# Reading the interface: a minibinder for ribosomal protein bS16

The starting design is a 91-residue minibinder that rests two helices against bS16, a protein of the bacterial small ribosomal subunit. All the complexes here are models, and all binding outcomes are predicted from them rather than measured.

Target: MVVLRMKRMGRIRRPFYRISAMDKRSPRDGRVIEALGWFDPITTDPEKTINLKAGRIHYWLSVGAQPSETVAALFKKNGIDPKPGPHHAELVDSDKPVSMESAAE

Starting design: DSPEYKKLILEKFLTAGEMVYKMLKDGDPEEARMLTRDAIEEFSKHIDELIRKLKEKIKEKEKEKSPKAERYKTFLKLALKELAEYRKENQ

The predicted pose of the binder on its target:
């Protein structure tokens, strides 16, 4: 039902992307359930490259939200397992490091 | 300018290329085209060197049998097409 999509924003000549949780049936420019971060693939400024709300992303993945191929690739590069599943539930706490994939007992 | 800067823009160019590939997989070829054009325009002063380096990376990834080889090859094809169009527009 819920999907994680990337939407092009900003200036025509400068790519800037927002990552959002949305209803699968919503049009591409439809209502956003929750903003999950942003990404600029071209900038050379490291402070302006990426911002991901990891705990909220883990929450949505924990309840079965499906990322698009583009969003899944972005998550993988940034230490977030893109496969939905209950293993994300331990990572929803915003105090836990994103790279703690081996937190399973 | 600097070797550090050239390394940085190559990393950004390759990252954009991987994203372009995933946009094609998502069934969004116009978004892939637009990102490719944005990268060419942003890095236009260095574009010939970036294309050369991309070709070198393709050979490297083929020797490693890495899936990145296909991703970079796909990006190269689109980048050459968009670069040719970009240059016609600037005649």
């Amino acid at each position: 039902m819920v999907v994680l999509r990337m939407k092009r924003m900003g200036r025509i000549r400068r790519p800037f992307y927002r990552i959002s949780a949305m209803d699968k049936r919503s049009p591409r420019d439809g209502r956003v359930i929750e903003a999950l971060g942003w990404f600029d693939p071209i900038t050379t400024d490291p402070e302006k490259t990426i911002n991901l709300k990891a705990g909220r992303i883990h929450y949505w993945l924990s309840v079965g939200a499906q990322p698009s191929e583009t969003v899944a690739a972005l998550f993988k590069k940034n230490g977030i397992d893109p496969k939905p599943g209950p293993h994300h539930a331990e990572l929803v706490d915003s105090d836990k490091p994103v790279s703690m994939e081996s937190a399973a007992e | 300018d600097s070797p550090e800067y050239k390394k940085l823009i190559l990393e950004k160019f390759l990252t954009a290329g991987e994203m372009v590939y995933k946009m094609l997989k998502d069934g969004d070829p116009e978004e892939a085209r637009m990102l490719t054009r944005d990268a060419i325009e942003e890095f236009s002063k260095h574009i010939d060197e970036l294309i050369r380096k991309l070709k070198e990376k393709i050979k490297e990834k083929e020797k490693e049998k890495s899936p990145k080889a296909e991703r970079y090859k796909t990006f190269l094809k689109l980048a050459l097409k968009e670069l040719a169009e970009y240059r016609k527009e600037n005649q």

Binder helix 1 runs from the target's P41–T44 loop, past the strand residues Y17 and F39, to a target helix carrying E69, T70, A73 and K77. Binder helix 2 faces the target's R8, R14, P15 and I42. Each mutant is compared with the parent sequence, the best design up to that point, and all substitutions are in the binder.

## 1. Positions 5 and 23

What does Y5→L/M23→Y do to helix 1?

The mutant underperforms in silico, and the parent sequence stays. Binder Y5 only grazes target T44, while M23 lies against target Y17. The mutant has no reliable pose, so neither substitution can be singled out.

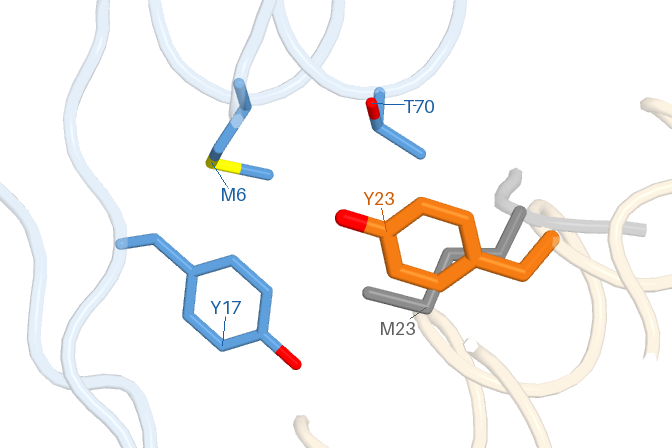
M23→Y near target M6, Y17 and T70, with the old side chain gray, the new one orange and target residues blue. Dashes in these pictures mark polar contacts in a single prediction; only those that persist from model to model count as bonds in the text.

## 2. Position 8

How does the smaller side chain of L8→V fare?

Predicted binding is about the same, and leucine is kept. Both residues rest on target T44, suggesting that this helix 1 site accepts either nonpolar shape.

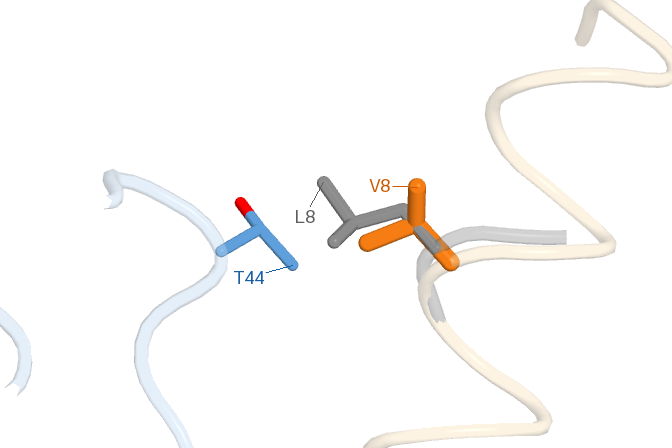
L8→V beside target T44.

## 3. Position 26

What follows from D26→S, late in helix 1?

The modelled interaction gets weaker, so aspartate stays. Binder D26 sits against target S68 and E69, hydrogen bonding to T70 and to the backbone of E69 and T70. The mutant cannot be placed with confidence. Short, neutral serine probably cannot reproduce those bonds.

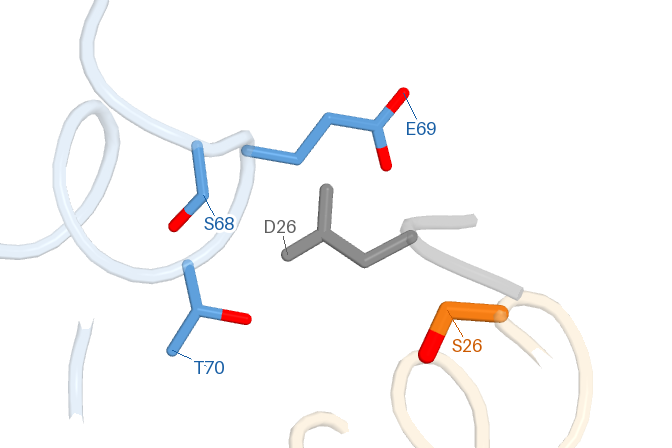
D26→S with target S68, E69 and T70.

## 4. Position 15

How does T15→Q compare?

Predicted affinity is essentially unchanged, and threonine remains. On helix 1, binder T15 hydrogen bonds to target K77, whereas the longer glutamine bonds to the backbone of target P41. One polar contact seems to replace another.

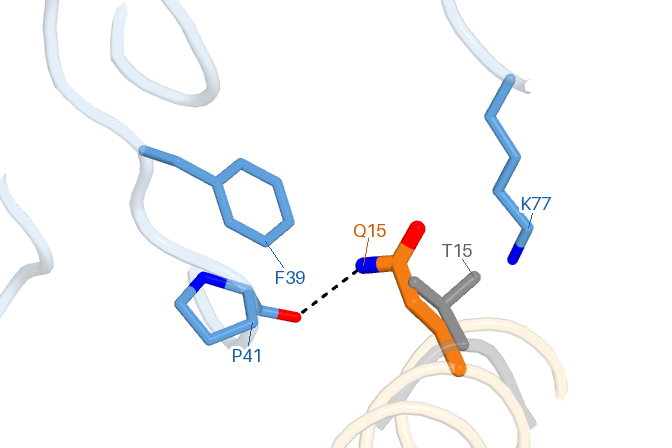
T15→Q among target F39, P41 and K77.

## 5. Position 42

What does the charge reversal E42→K do in helix 2?

This mutant outperforms the parent sequence in silico and replaces it. Lysine keeps glutamate's contact with target I42 but gives up its salt bridge to target R14. Binder K22 gains contact with target E69, and binder L35 shifts from target I42 to P41. The helices may settle more favorably, but the contacts do not clearly explain the gain.

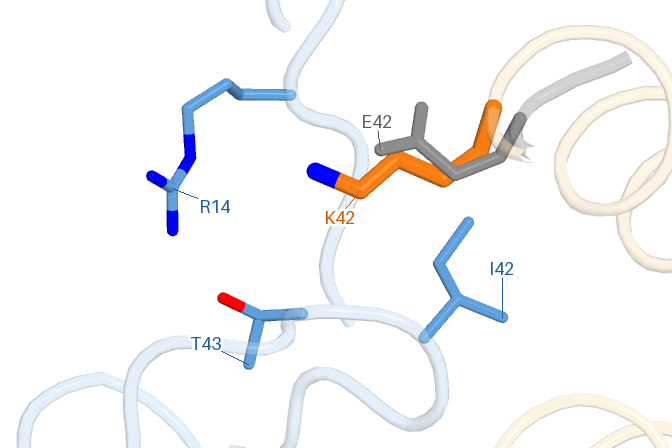
E42→K with target R14, I42 and T43.

## 6. Position 23

What happens with M23→N?

Predicted binding is far weaker, and methionine stays. Binder M23 leans on target Y17, and its backbone hydrogen bonds to target T70. No dependable pose emerges for the mutant. A short polar amide is probably a poor substitute for a flexible nonpolar chain against an aromatic ring.

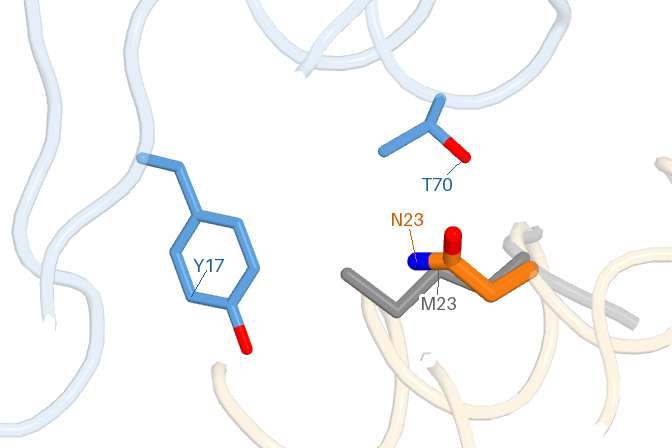
M23→N, laid onto the earlier design's pose, with target Y17 and T70.

## 7. Position 25

What is the effect of K25→P in helix 1?

Predicted affinity is lower, so lysine is retained. Binder K25 lies along target E69, while proline finds no lasting partner. Binder K22 also loses target A73, and M23 loses its backbone bond to target T70. Proline, lacking an amide hydrogen, plausibly distorts this end of the helix.

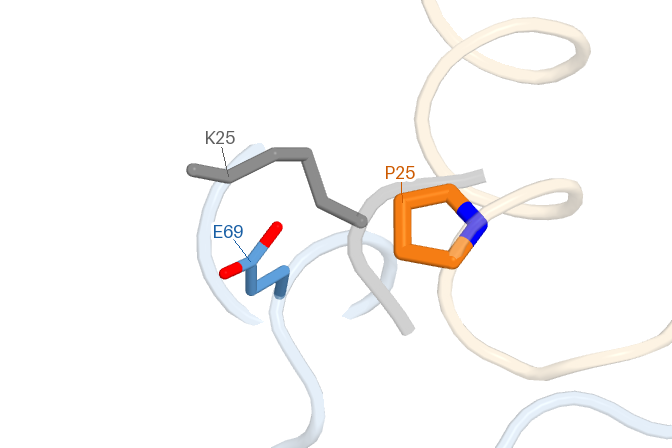
K25→P beside target E69.

## 8. Position 19

How does M19→Y fare in helix 1?

The modelled interaction gets stronger, and the mutant becomes the parent sequence. Methionine touches target M6, Y17, F39, P41 and T70. Tyrosine keeps F39 and turns toward A73 and L74, while binder M23 gains target T70 and binder K42 gains target T43. The broad ring may fit this nonpolar patch between strand and helix more closely.

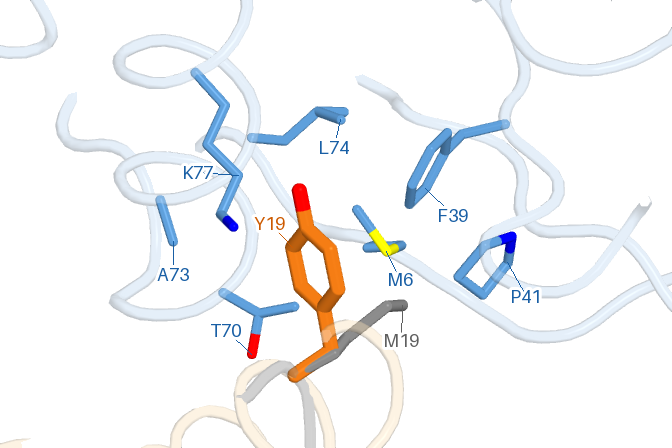
M19→Y among target M6, F39, P41, T70, A73, L74 and K77.

## 9. Position 26

What comes of D26→N?

The mutant underperforms by a wide margin in silico, and aspartate stays. Binder D26 now bonds to target S68 as well as T70 and the E69–T70 backbone; with asparagine, the pose is uncertain. Since their shapes nearly match, charge and hydrogen-bond acceptance probably matter. A carboxylate suits the free backbone NH groups at the start of a helix.

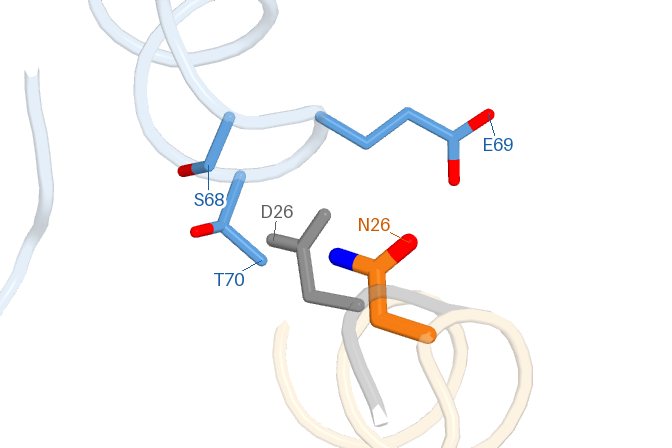
D26→N with target S68, E69 and T70.

## 10. Position 8

How does L8→R compare?

Predicted binding is weaker, so leucine remains. Arginine only brushes target T44, where leucine sits snugly, and binder K42 loses target T43. Together with the valine result, this suggests a preference for a compact nonpolar group.

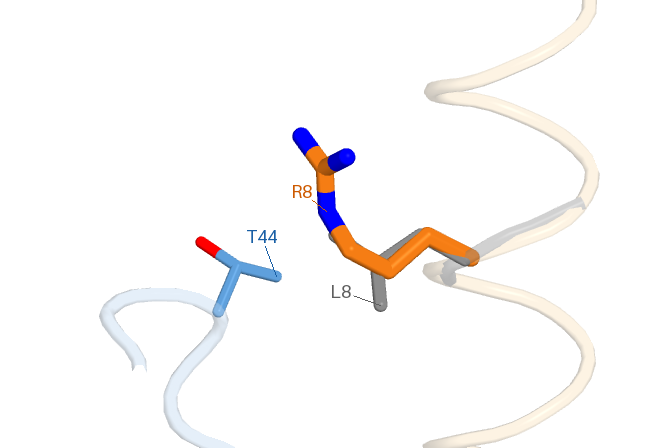
L8→R beside target T44.

## 11. Positions 25 and 42

What does K25→E/K42→R do across the two helices?

Predicted affinity falls, and both lysines stay. Binder E25 still touches target E69 but brings negative charges together. Binder R42 keeps target I42, loses T43 and approaches the positive R14. Either repulsion could outweigh the new contacts of binder Y19 with target K77 and binder E31 with target Y17.

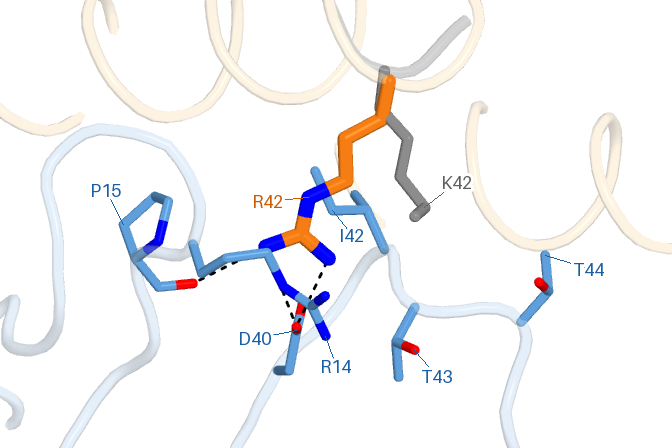
K42→R among target R14, P15, D40, I42, T43 and T44.

## 12. Positions 18 and 31

What follows from E18→H/E31→K?

The modelled interaction gets much weaker, and the parent sequence stands. Binder E18, on helix 1, skims target K77, while E31, on helix 2, rests against target R8. The mutant's placement is unresolved. Removing acids beside basic residues is a plausible cause, but the two effects cannot be separated.

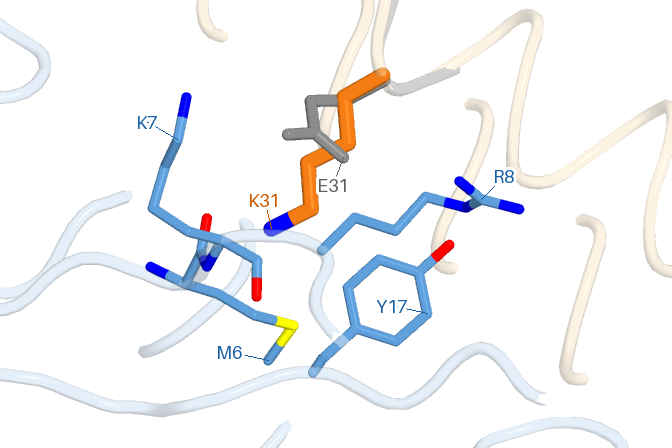
E31→K, laid onto the earlier design's pose, with target M6, K7, R8 and Y17.

## 13. Positions 12 and 19

How does K12→L/Y19→L fare in helix 1?

Predicted binding is far weaker, so neither substitution is kept. Binder K12 hydrogen bonds to the backbone of target T43; leucine instead touches target I42 and T44. Binder L19 contacts target F39 and P41 but lacks tyrosine's reach to A73 and L74. Either loss, or both, may be responsible.

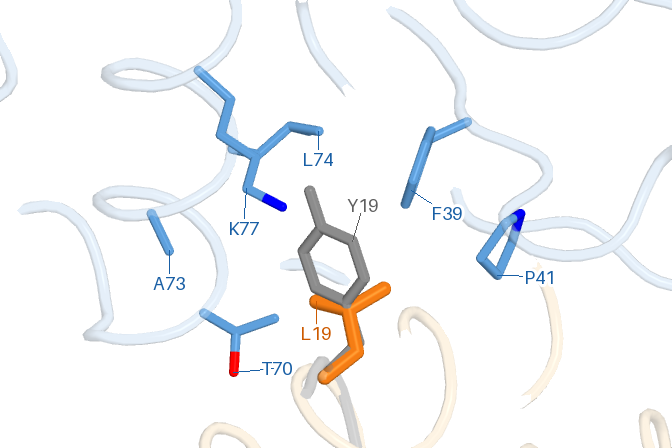
Y19→L among target F39, P41, T70, A73, L74 and K77.

## 14. Position 43

What is the effect of F43→L in helix 2?

It underperforms in silico, and phenylalanine stays. Both side chains meet target I42. Binder L35 and A39 now touch that residue too, but L35 loses target P41 and binder K42 loses target T43. The larger ring may seat the helix better against this loop.

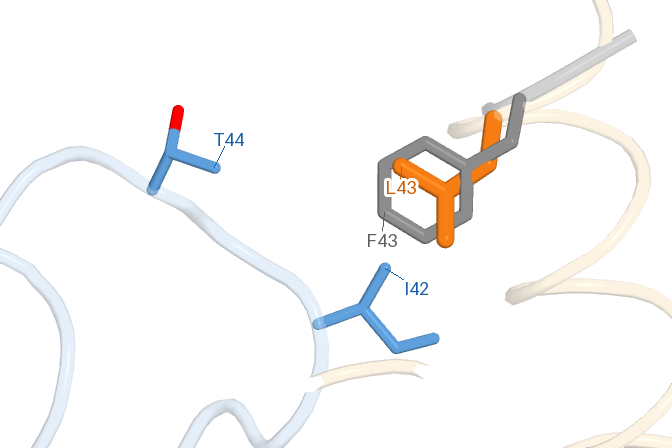
F43→L with target I42 and T44.

## 15. Positions 26 and 42

What happens with D26→E/K42→I?

Predicted affinity is much lower, and the parent sequence is unchanged. Binder D26 bonds to target S68–T70 and binder K42 touches target I42 and T43, but the mutant yields no trustworthy pose. Glutamate may be too long for aspartate's site, although isoleucine could also contribute.

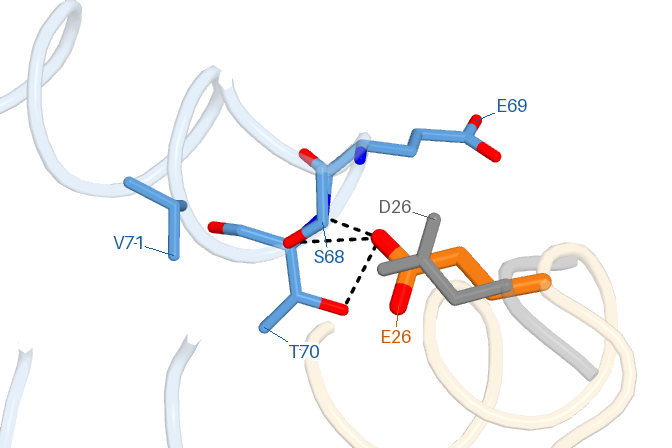
D26→E with target S68, E69, T70 and V71.

## 16. Position 22

How does K22→S compare in helix 1?

The modelled interaction holds about level, and lysine remains. Serine loses target A73 but keeps E69, T70 and the backbone bond to T70, adding another hydrogen bond to T70. Binder E31 gains bonds to target R8 and Y17, while binder L35, K42 and F43 lose target Y17, T43 and I42, respectively. These changes appear to cancel.

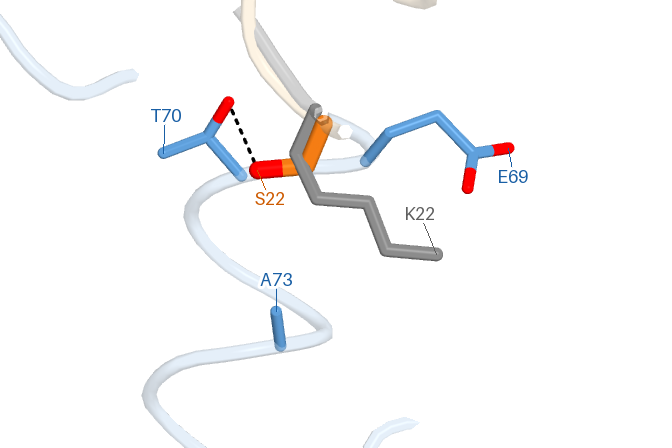
K22→S with target E69, T70 and A73.

## 17. Positions 11 and 22

What does E11→K/K22→F do to helix 1?

Predicted binding is stronger, and both substitutions enter the parent sequence. Binder E11 has no consistent partner, while K11 faintly contacts target E101. Binder F22 keeps lysine's contacts with target E69, T70 and A73, perhaps covering them better. Binder Y19 gains target K77 and E31 bonds to target R8 and Y17, though binder L35 loses target Y17 and K42 loses target T43. Neither substitution can be credited alone.

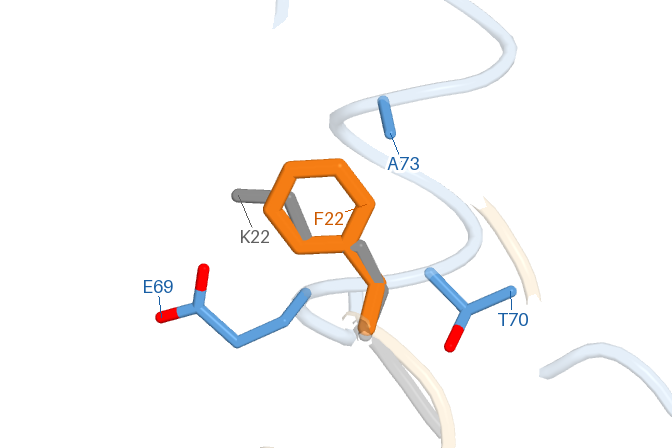
K22→F with target E69, T70 and A73.

## 18. Position 34

What comes of M34→N in helix 2?

Predicted affinity hardly moves, and methionine is kept. It lies along target R8, which the shorter asparagine scarcely reaches, so that contact probably contributes little.

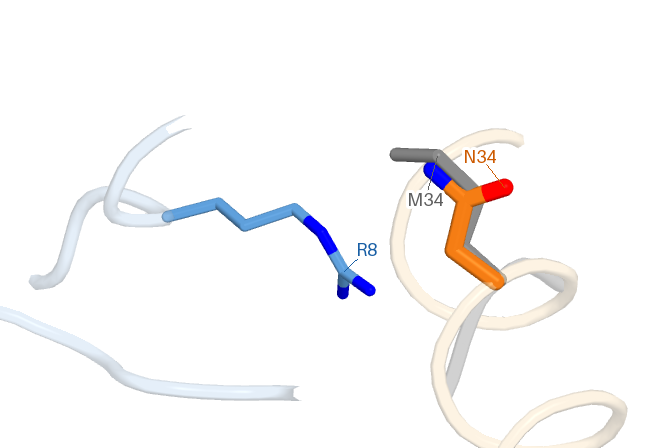
M34→N beside target R8.

## 19. Position 16

How does A16→G fare in helix 1?

It performs about as well in silico, and alanine stays. Alanine grazes target I42; glycine grazes both P41 and I42. Binder K12, Y19 and A39 gain contact with target T43, P41 and I42, respectively, perhaps offsetting the loss of binder E31's salt bridge to target R8.

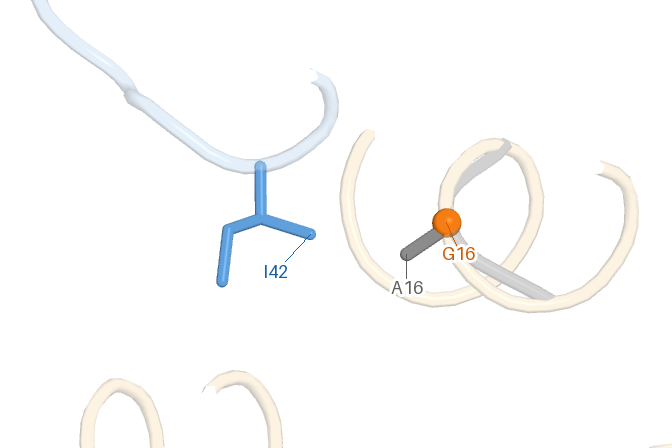
A16→G beside target I42.

## The resulting design

The best design carries E11→K/M19→Y/K22→F/E42→K. Its predicted binding is far stronger than the starting design's, and its interface is modelled with confidence.

Final sequence: DSPEYKKLILKKFLTAGEYVYFMLKDGDPEEARMLTRDAIEKFSKHIDELIRKLKEKIKEKEKEKSPKAERYKTFLKLALKELAEYRKENQ

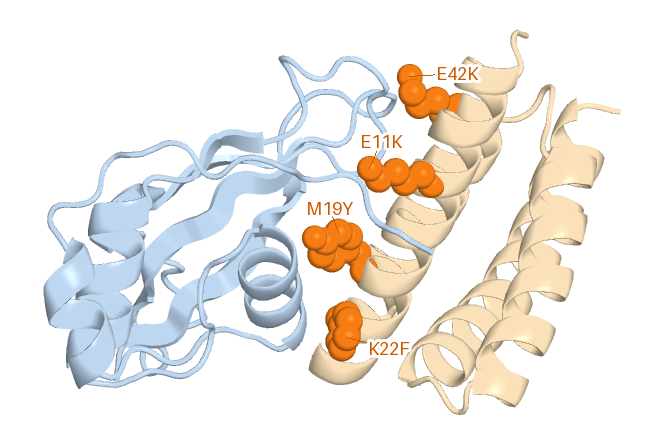
The final complex, with the target pale blue, the binder pale orange and side chains that differ from the start as orange spheres.

## What bS16 wants from a binder

On binder helix 1, the predictions favor aspartate at 26 to bond with target S68–T70, methionine at 23 against target Y17, and tyrosine at 19 across target F39, A73, L74 and K77. Binder position 8 suits leucine or valine against target T44. Binder position 22 is more permissive, with phenylalanine favored in combination with K11.

On helix 2, they favor phenylalanine at 43 and lysine over glutamate at 42, both against target I42. The best model also pairs binder E31 and D38 with target R8, binder E18 with target K77, and binder K12 with the target T43 backbone, though none of these is tested alone.

The predictions argue against replacing binder D26, even with asparagine, and against asparagine at 23, proline at 25 or arginine at 8. More tentatively, they discourage bringing like charges close to target E69, R14 or R8.